# Designing a minibinder against hemerythrin

The target was hemerythrin from Pseudomonadota.

Target sequence: MSLIEWDEKFSVGVAAVDHEHRELIGLVNETYDRLQRPDAGVTVPDFLGEIYARISAHFALEENLMRAKNYAQFAEHKADHERLLDEIRDIMDDYEDGDSEAFDEQQFALRLGEWFTGHFRTHDARLHRNLD

Starting minibinder: SPRQRTMEYFLEFLLANPDIEFSDTQFDAIGYAMKSRLKSKLADDFLEENLGITPDSGDGKEIAKALFRFFKENPEKAEELRRALRAERQ

Co-folded model of the target and the binder:
Amino acid sequence: MSLIEWDEKFSVGVAAVDHEHRELIGLVNETYDRLQRPDAGVTVPDFLGEIYARISAHFALEENLMRAKNYAQFAEHKADHERLLDEIRDIMDDYEDGDSEAFDEQQFALRLGEWFTGHFRTHDARLHRNLD
Amino acid sequence: SPRQRTMEYFLEFLLANPDIEFSDTQFDAIGYAMKSRLKSKLADDFLEENLGITPDSGDGKEIAKALFRFFKENPEKAEELRRALRAERQ
Repeated sequence: MSLIEWDEKFSVGVAAVDHEHRELIGLVNETYDRLQRPDAGVTVPDFLGEIYARISAHFALEENLMRAKNYAQFAEHKADHERLLDEIRDIMDDYEDGDSEAFDEQQFALRLGEWFTGHFRTHDARLHRNLD
Repeated sequence: SPRQRTMEYFLEFLLANPDIEFSDTQFDAIGYAMKSRLKSKLADDFLEENLGITPDSGDGKEIAKALFRFFKENPEKAEELRRALRAERQ
């Protein structure tokens, strides 16, 4: 069962970026699916490193595109990127400090899906409309 | 393993995007992910041999910057490590 289904509104209109969107959606869906199985033995930390690295690479692609195009909303778009990275880092730090007892792993996957779809529907959709 | 996939992905990304530039926050994220989630003796040995970096030492962000510079200047080494990691995973 997929947490996030691809929606054409998630497209930026640039093949490399859209490829990474699809890969990130796939990774979020995989994380959600594997956390739904009680016996899987899979936890948030098992996927966090890959998610974090892929998100960072994806944001770099978008920011390089925005700089090359002199995109007017670059600062606002980048601020949203920074907010997401900071929040993921805080969650990862909580797990390393052992303070994650109250943290619901399924809620983490849902929050991650909300972060991506919210970003795709707002900032990336705006970027798409402004790439000529 | 998911942990080995992180370094393999990063190397593939760098090879596909030779002109990419990362922000300071993005380097921090990459370094954190590599340092805390990459548990590979092969990768650790490679980094020590080629860069003189031990994975448990220093600032993850500075390690990521050093890796980025090294692999940008030496794409053949990036391909070598990527292939070795893929072979180890299989």

All structures and binding effects described here were computed, and none was measured.

## The binder's loop and the flanking helices

Trial 1 made the substitution E21Q, which left predicted binding essentially unchanged. This loop residue hydrogen-bonded to target N64 through its backbone, and glutamine did the same, so the side-chain charge apparently mattered little. The starting design remained the parent sequence.

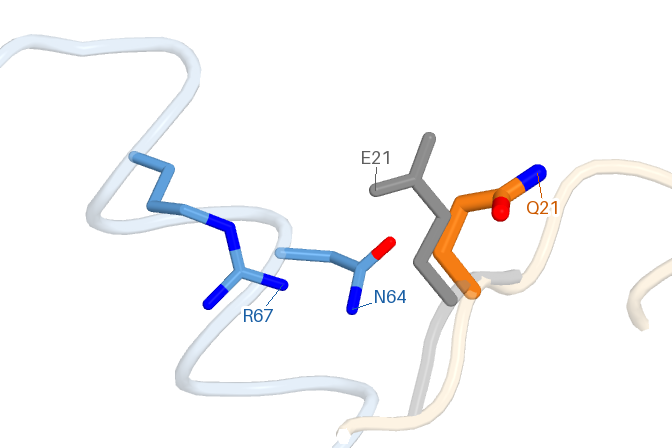
E21Q near target N64 and R67, with the old side chain in gray, the new one in orange and target residues in blue. Throughout, dashed lines are the polar contacts of just the one model drawn; the description keeps to bonds found in a majority of the models.

Trial 2 combined Y9H and A29V, and the predicted effect was neutral. In the binder's first helix, Y9 had hydrogen-bonded to target E20 and rested against R54 and A57; histidine stayed against R54 and bonded to it and to E50. In the second helix, valine kept alanine's contact with target Y52 and also reached I88. Binder Y32, however, lost its bond to target D93, so gains and losses may have cancelled.

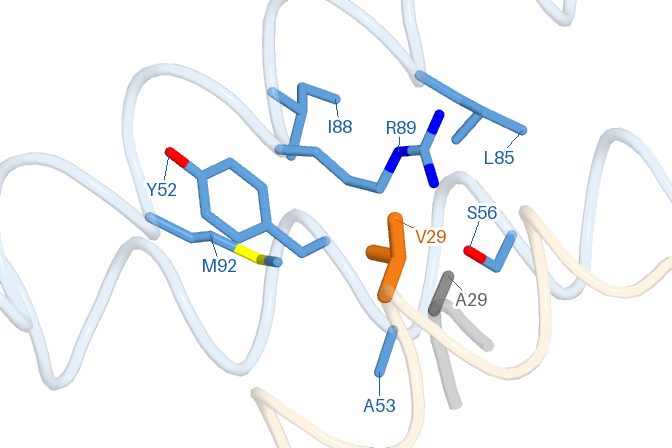
A29V among target Y52, A53, S56 and I88.

In trial 3, I20V with Y32V was computed to make little difference. The shorter loop residue still met target A60 and L61 but no longer N64. Binder Y32 had lain across target Y52, R89, M92 and E96, hydrogen-bonding to D93 and E96, whereas valine touched only Y52. New contacts from binder F10 to target A53 and A57 perhaps offset that sizeable loss.

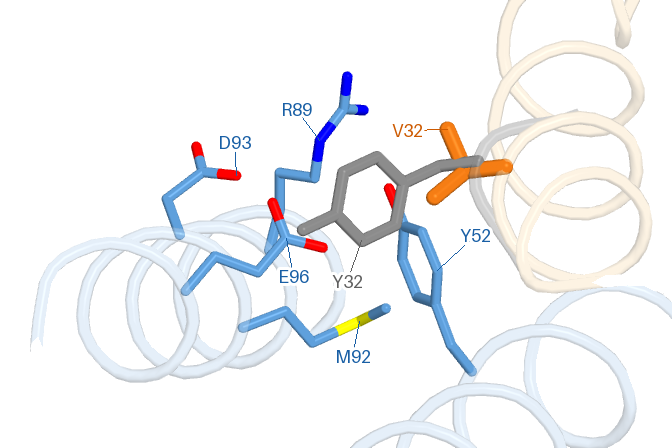
Y32V with target Y52, R89, M92, D93 and E96.

Trial 4, F13Y with Y32W, was predicted to diminish binding. Tyrosine preserved the first-helix contacts of F13 with target A57 and L61 and added hydrogen bonds to their backbone. Tryptophan covered target Y52, M92 and E96 but formed no bonds to the acids, and binder R3 lost its salt bridge to target D46. Since valine had also given up the position 32 bonds without a net penalty, their loss alone was an incomplete explanation.

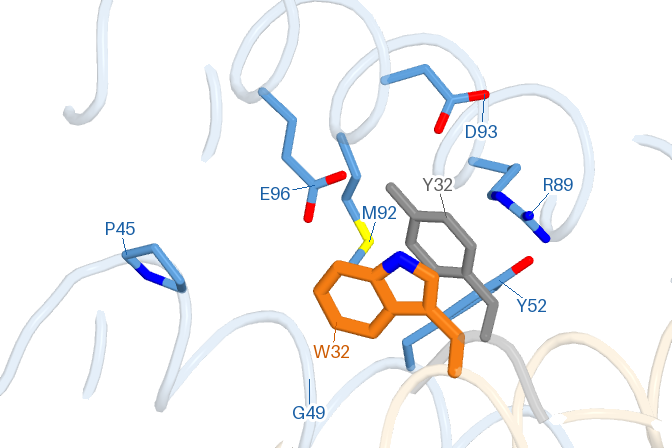
Y32W beside target Y52, M92, D93 and E96.

## The target surface from A60 to R89

Trial 5 introduced Q26E, with no appreciable change in predicted binding. From the second helix, Q26 had leaned on target S56 and A60 and hydrogen-bonded to E63. Glutamate retained only the A60 contact and put a negative charge near E63. That looked unfavorable, and the contacts did not explain why it was tolerated.

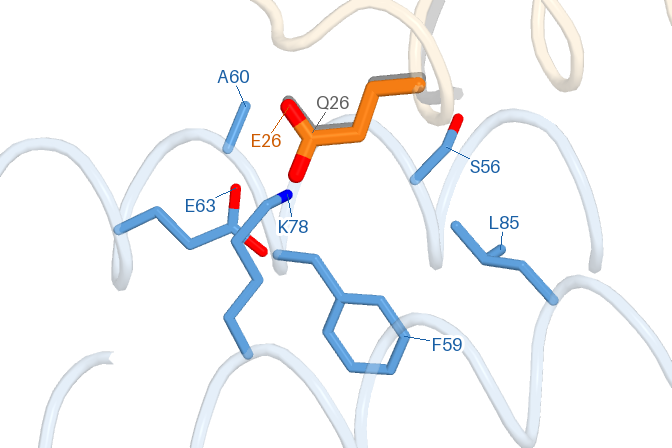
Q26E near target S56, A60 and E63.

The lone substitution in trial 6, I20M, was computed to be unfavorable. Both side chains touched target A60, L61 and N64, so the contacts offered no explanation. One possibility is that this loop site suited compact, branched residues such as isoleucine and valine better than a long, flexible one.

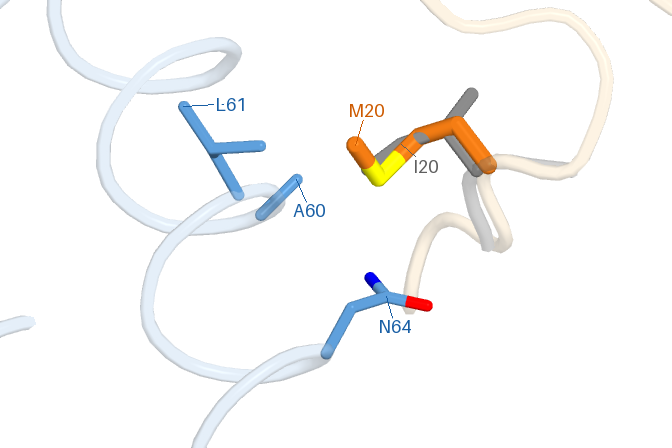
I20M against target A60, L61 and N64.

For D28E, in trial 7, the predicted effect was negligible. Aspartate in the second helix had formed a salt bridge with target R89, while the longer glutamate only grazed it. The bridge therefore seemed dispensable.

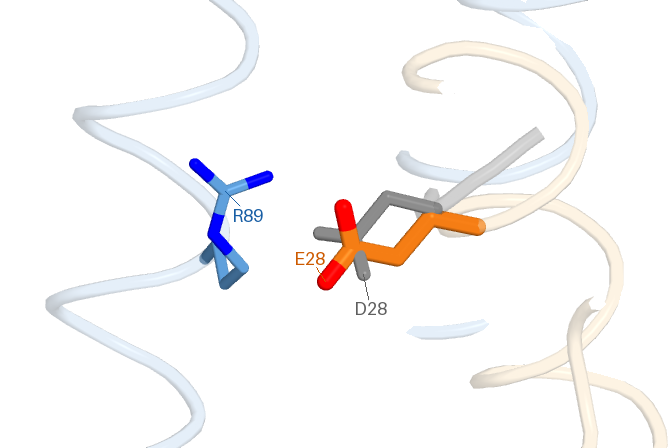
D28E next to target R89.

## The second helix along target Y52 and G49

Trial 8 paired T6K with Y32A, giving a design predicted to bind more weakly. In the first helix, lysine lay against target G49 and E50, which threonine had only brushed. Alanine, like valine earlier, kept just target Y52 among tyrosine's partners. Binder R3 also lost its bridge to target D46, and binder R37 let go of target P45, so the cost could not be assigned to one site.

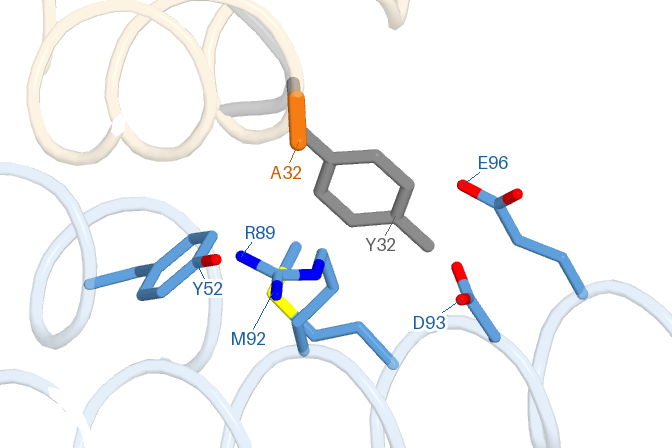
Y32A facing target Y52, R89, M92, D93 and E96.

Trial 9 combined A29G and Y32R, and was predicted to boost binding. Arginine still lay along target Y52 and M92, but replaced tyrosine's hydrogen bonds with salt bridges to D93 and E96. Its aliphatic stem and charged tip plausibly suited a hydrophobic patch bordered by acids. Glycine largely gave up alanine's contact with target Y52, while binder D28 switched from target R89 to a hydrogen bond with Y52. The contributions could not be separated, and both substitutions entered the parent sequence.

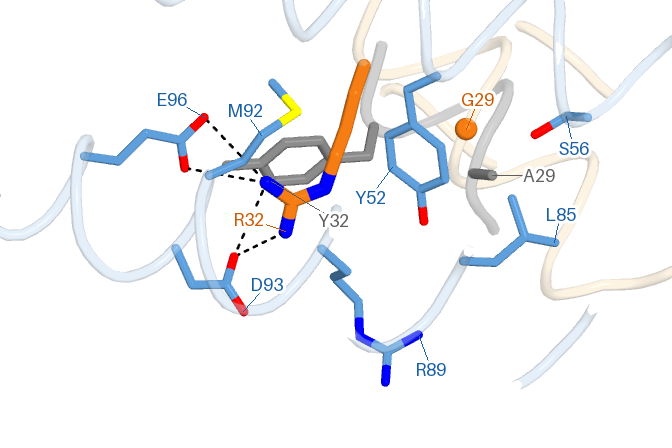
Y32R and A29G with target Y52, S56, M92, D93 and E96.

In trial 10, the predicted effect of Q26M with R32E was negative. Methionine exchanged the hydrogen bond to target E63 for added nonpolar contact with F59 and L85. Glutamate touched target R89 and M92, but placed a negative charge beside D93 and E96, where arginine had formed salt bridges. Repulsion was a likely contributor, although the substitution was not tested alone.

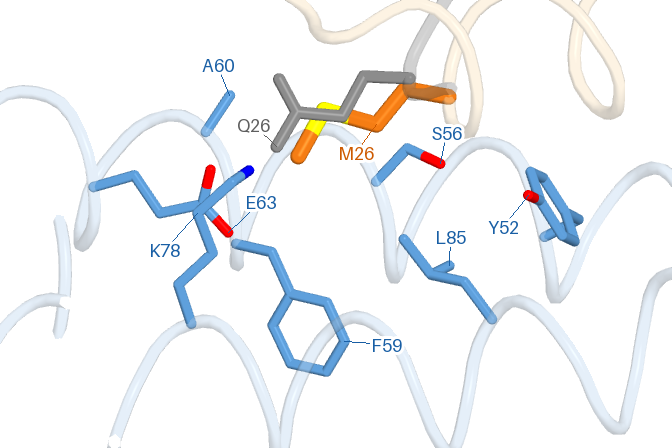
Q26M among target S56, F59, A60, E63 and L85.

Trial 11, I30Y with R37N, was computed to be unfavorable. In this parent sequence, I30 only skimmed target A53 and S56, and R37 was in marginal contact with target D46. Tyrosine settled against A53, while asparagine remained at the fringe of the interface. No clear contact loss accounted for the result, though removing a positive charge near an acidic surface may have mattered.

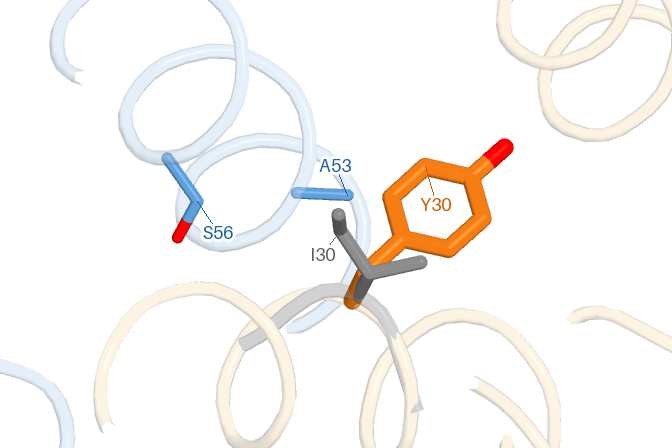
I30Y beside target A53 and S56.

Trial 12 brought together Y9D and G29L, which were predicted to diminish binding sharply. Aspartate formed a salt bridge with target R54 but surrendered tyrosine's hydrogen bond to E20 and its contact with A57. Leucine reached target Y52, L85 and R89, while the bond from binder D28 to target Y52 disappeared. Its bulk may have hindered close approach of the helix, although valine had been tolerated in the starting design and Y9D could equally have been responsible.

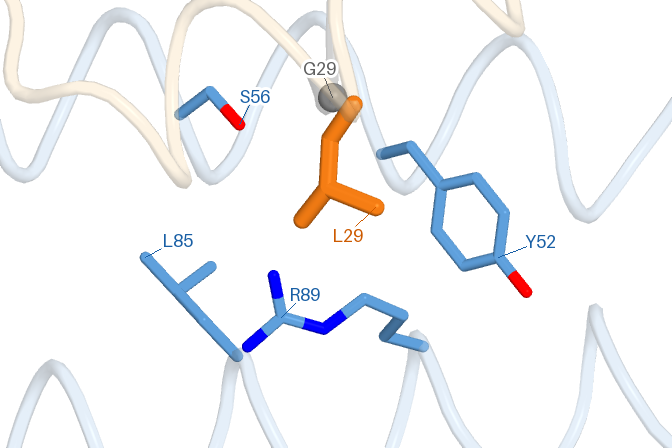
G29L with target Y52, S56, L85 and R89.

With T6W and Q26T, the design in trial 13 was predicted to bind more weakly. Tryptophan made fuller contact with target E50 and A53 than T6 had. Threonine at position 26 kept target S56 but reached neither A60 nor E63, and binder D28 and R32 both lost their hold on target Y52. Because Q26E had shed the E63 bond harmlessly, a wider shift in fit seemed the likelier cause.

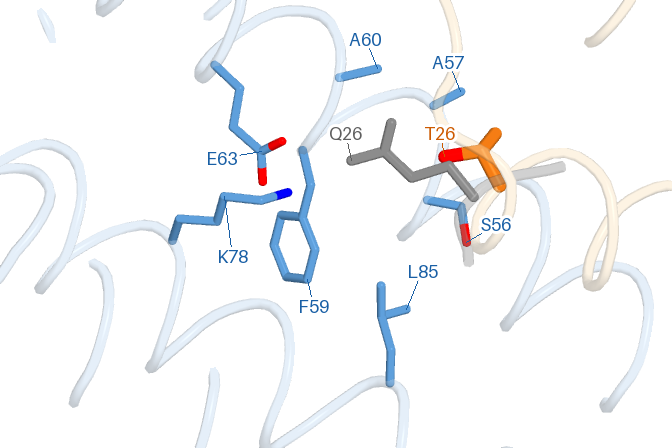
Q26T near target S56, A60 and E63.

Trial 14 tested A33R alone, and the predicted effect was positive. Alanine in the second helix had touched only target G49. Arginine extended across G49, E50 and A53 and formed a salt bridge with E50, while binder I30 gained contact with target A57. A long, positively charged side chain appeared to suit this acidic stretch, and A33R was carried into the parent sequence.

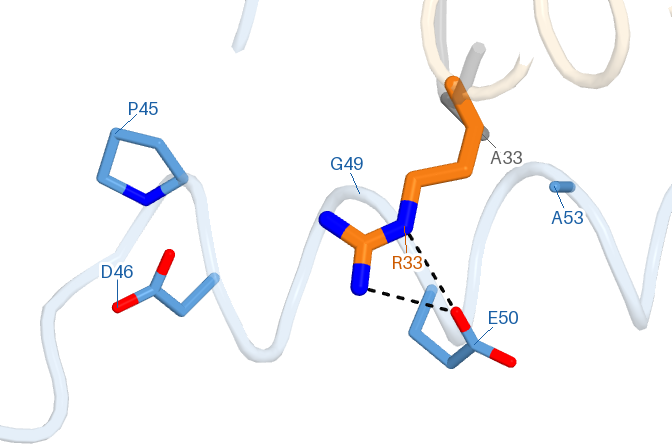
A33R with target P45, D46, G49, E50 and A53.

## Outlying positions and the middle of the interface

Trial 15 combined K35R, in the binder's second helix, with R82Y, in its fifth, and was computed to be favorable. Neither position made lasting contact with the target before or after. Binder R3 gained a salt bridge to target E50, but any influence of the substitutions was presumably indirect and remained unexplained. Both joined the parent sequence.

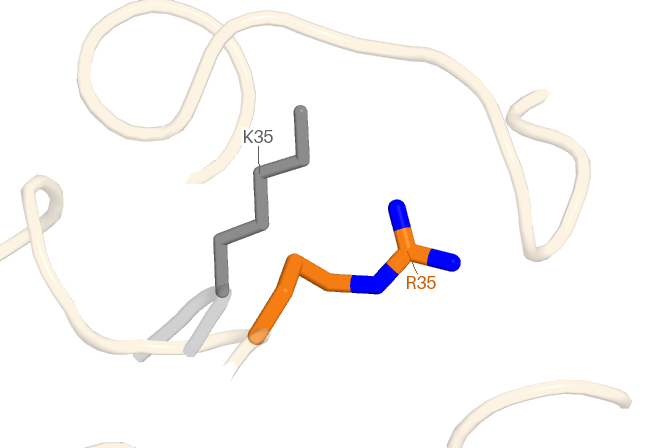
K35R, with no target residue close enough to be drawn.

Trial 16 made the reversions G29A and R35K, which were predicted to diminish binding. In the parent sequence, G29 formed a backbone-to-backbone hydrogen bond with target A53; alanine instead rested against Y52. Binder D28 lost its bond to target Y52, and binder I30 left target A57. This suggested that even a methyl group could disturb the close fit now present. Position 35 stayed clear of the target, but an indirect contribution could not be excluded.

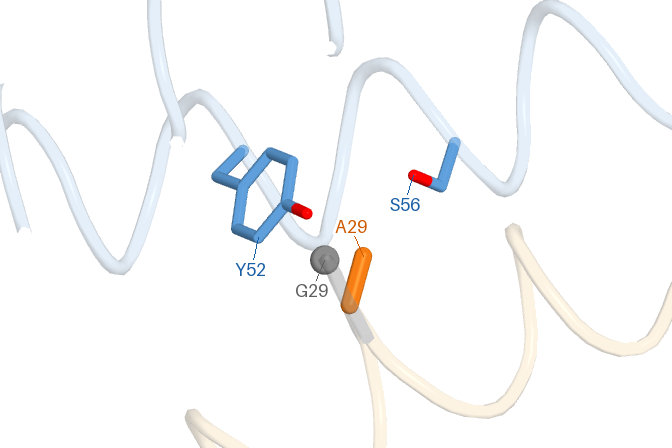
G29A beside target Y52 and S56.

## The ends and center of the binding face

In trial 17, I20Y with R37H had a strongly negative predicted effect. Tyrosine added target L61 to the A60 and N64 contacts of isoleucine. At the other end of the interface, R37 had by now formed a salt bridge with target D46, and histidine lost touch altogether. The backbone bond between binder G29 and target A53 also vanished. Both the missing charge and the larger loop residue may have contributed, the latter echoing I20M.

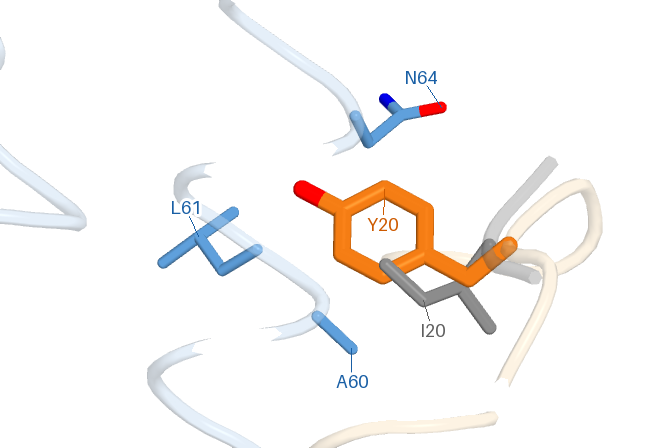
I20Y against target A60, L61 and N64.

Trial 18, R3N with F13H, left predicted binding about the same. Asparagine abandoned the salt bridges from the binder's N-terminal loop to target E30 and E50. Histidine kept target A57 and traded L61 for a hydrogen bond to E20. Binder G29 lost its backbone bond here too, so that bond was apparently not essential, or new contacts such as binder T25 with target Y52 compensated. Neither substitution was kept.

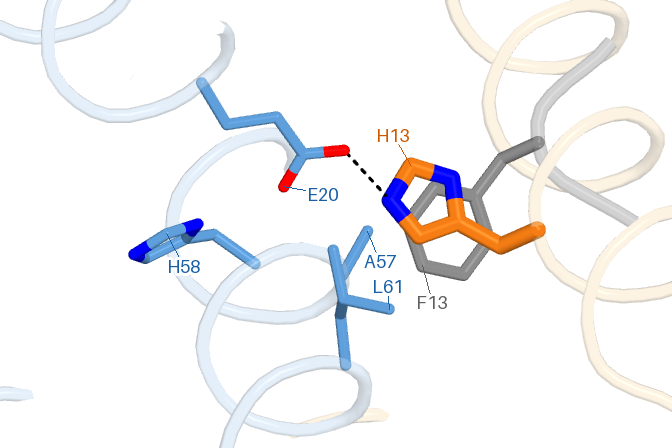
F13H among target E20, A57, H58 and L61.

Trial 19 paired I30F with R37M, and the design was predicted to bind much more weakly. Phenylalanine touched target A53 as well as A57, but methionine lost arginine's salt bridge and all steady contact with target D46. The G29 backbone bond to target A53 was again absent. Every replacement of R37 had now fared poorly, as had both aromatics at position 30, though always alongside another substitution.

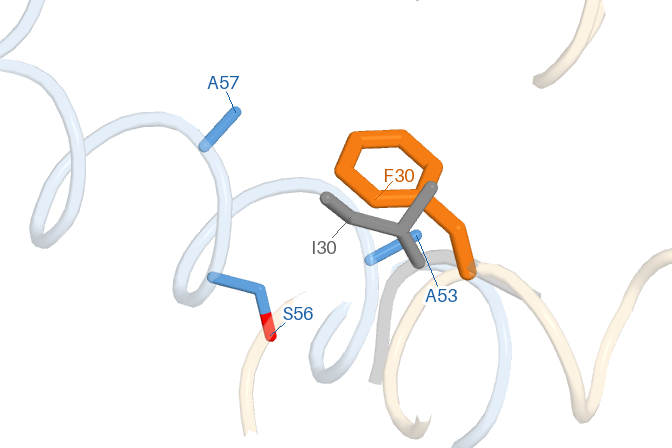
I30F with target A53, S56 and A57.

## The complex as a whole

The best design was the one from trial 15, carrying A29G, Y32R, A33R, K35R and R82Y. It was predicted to bind far more tightly than the starting design, and its interface was modelled with confidence.

Final sequence: SPRQRTMEYFLEFLLANPDIEFSDTQFDGIGRRMRSRLKSKLADDFLEENLGITPDSGDGKEIAKALFRFFKENPEKAEELYRALRAERQ

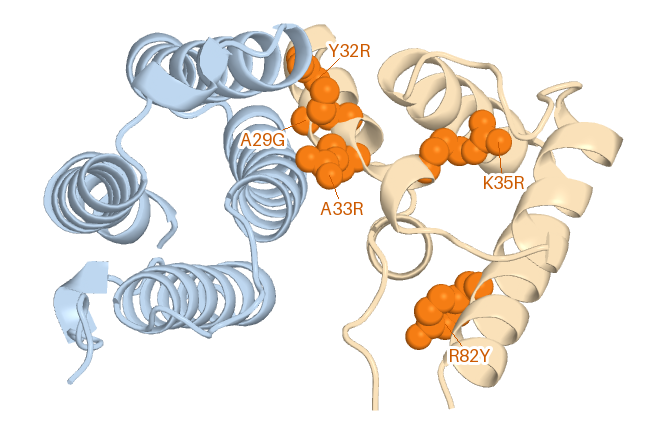
The final complex, with the target in pale blue, the binder in pale orange and side chains that differ from the start as orange spheres.

The predictions favored a second helix lying close to target Y52 and A53, with arginines reaching the nearby acids. Binder R32 bridged target D93 and E96 while resting on Y52 and M92, and binder R37 paired with target D46. Arginine at position 33 was the only gain isolated by a single substitution. In the final model it lay against target P45, G49 and M92 without the E50 bridge, suggesting that its reach mattered as well as its charge. Glycine was favored at position 29, beside the hydrogen bond from binder D28 to target Y52.

The target's A57, A60 and L61 surface was covered by binder Y9, F13, I20, F22 and I30, with branched hydrophobic residues preferred at 20 and 30. Polar contacts came from binder Y9 to target E20, T25 to target E82 and Q26 to target E63. Positions 3, 13, 21, 26 and 28 tolerated some polar substitutions.

The predictions argued against methionine at 20 and, less certainly because the substitutions came in pairs, against aromatics at 20 or 30, large residues at 6 or 29, acids at 9 or 32, and giving up arginine at 37. Extra contact from a bulkier side chain often brought no predicted gain unless that side chain also suited the surface it faced.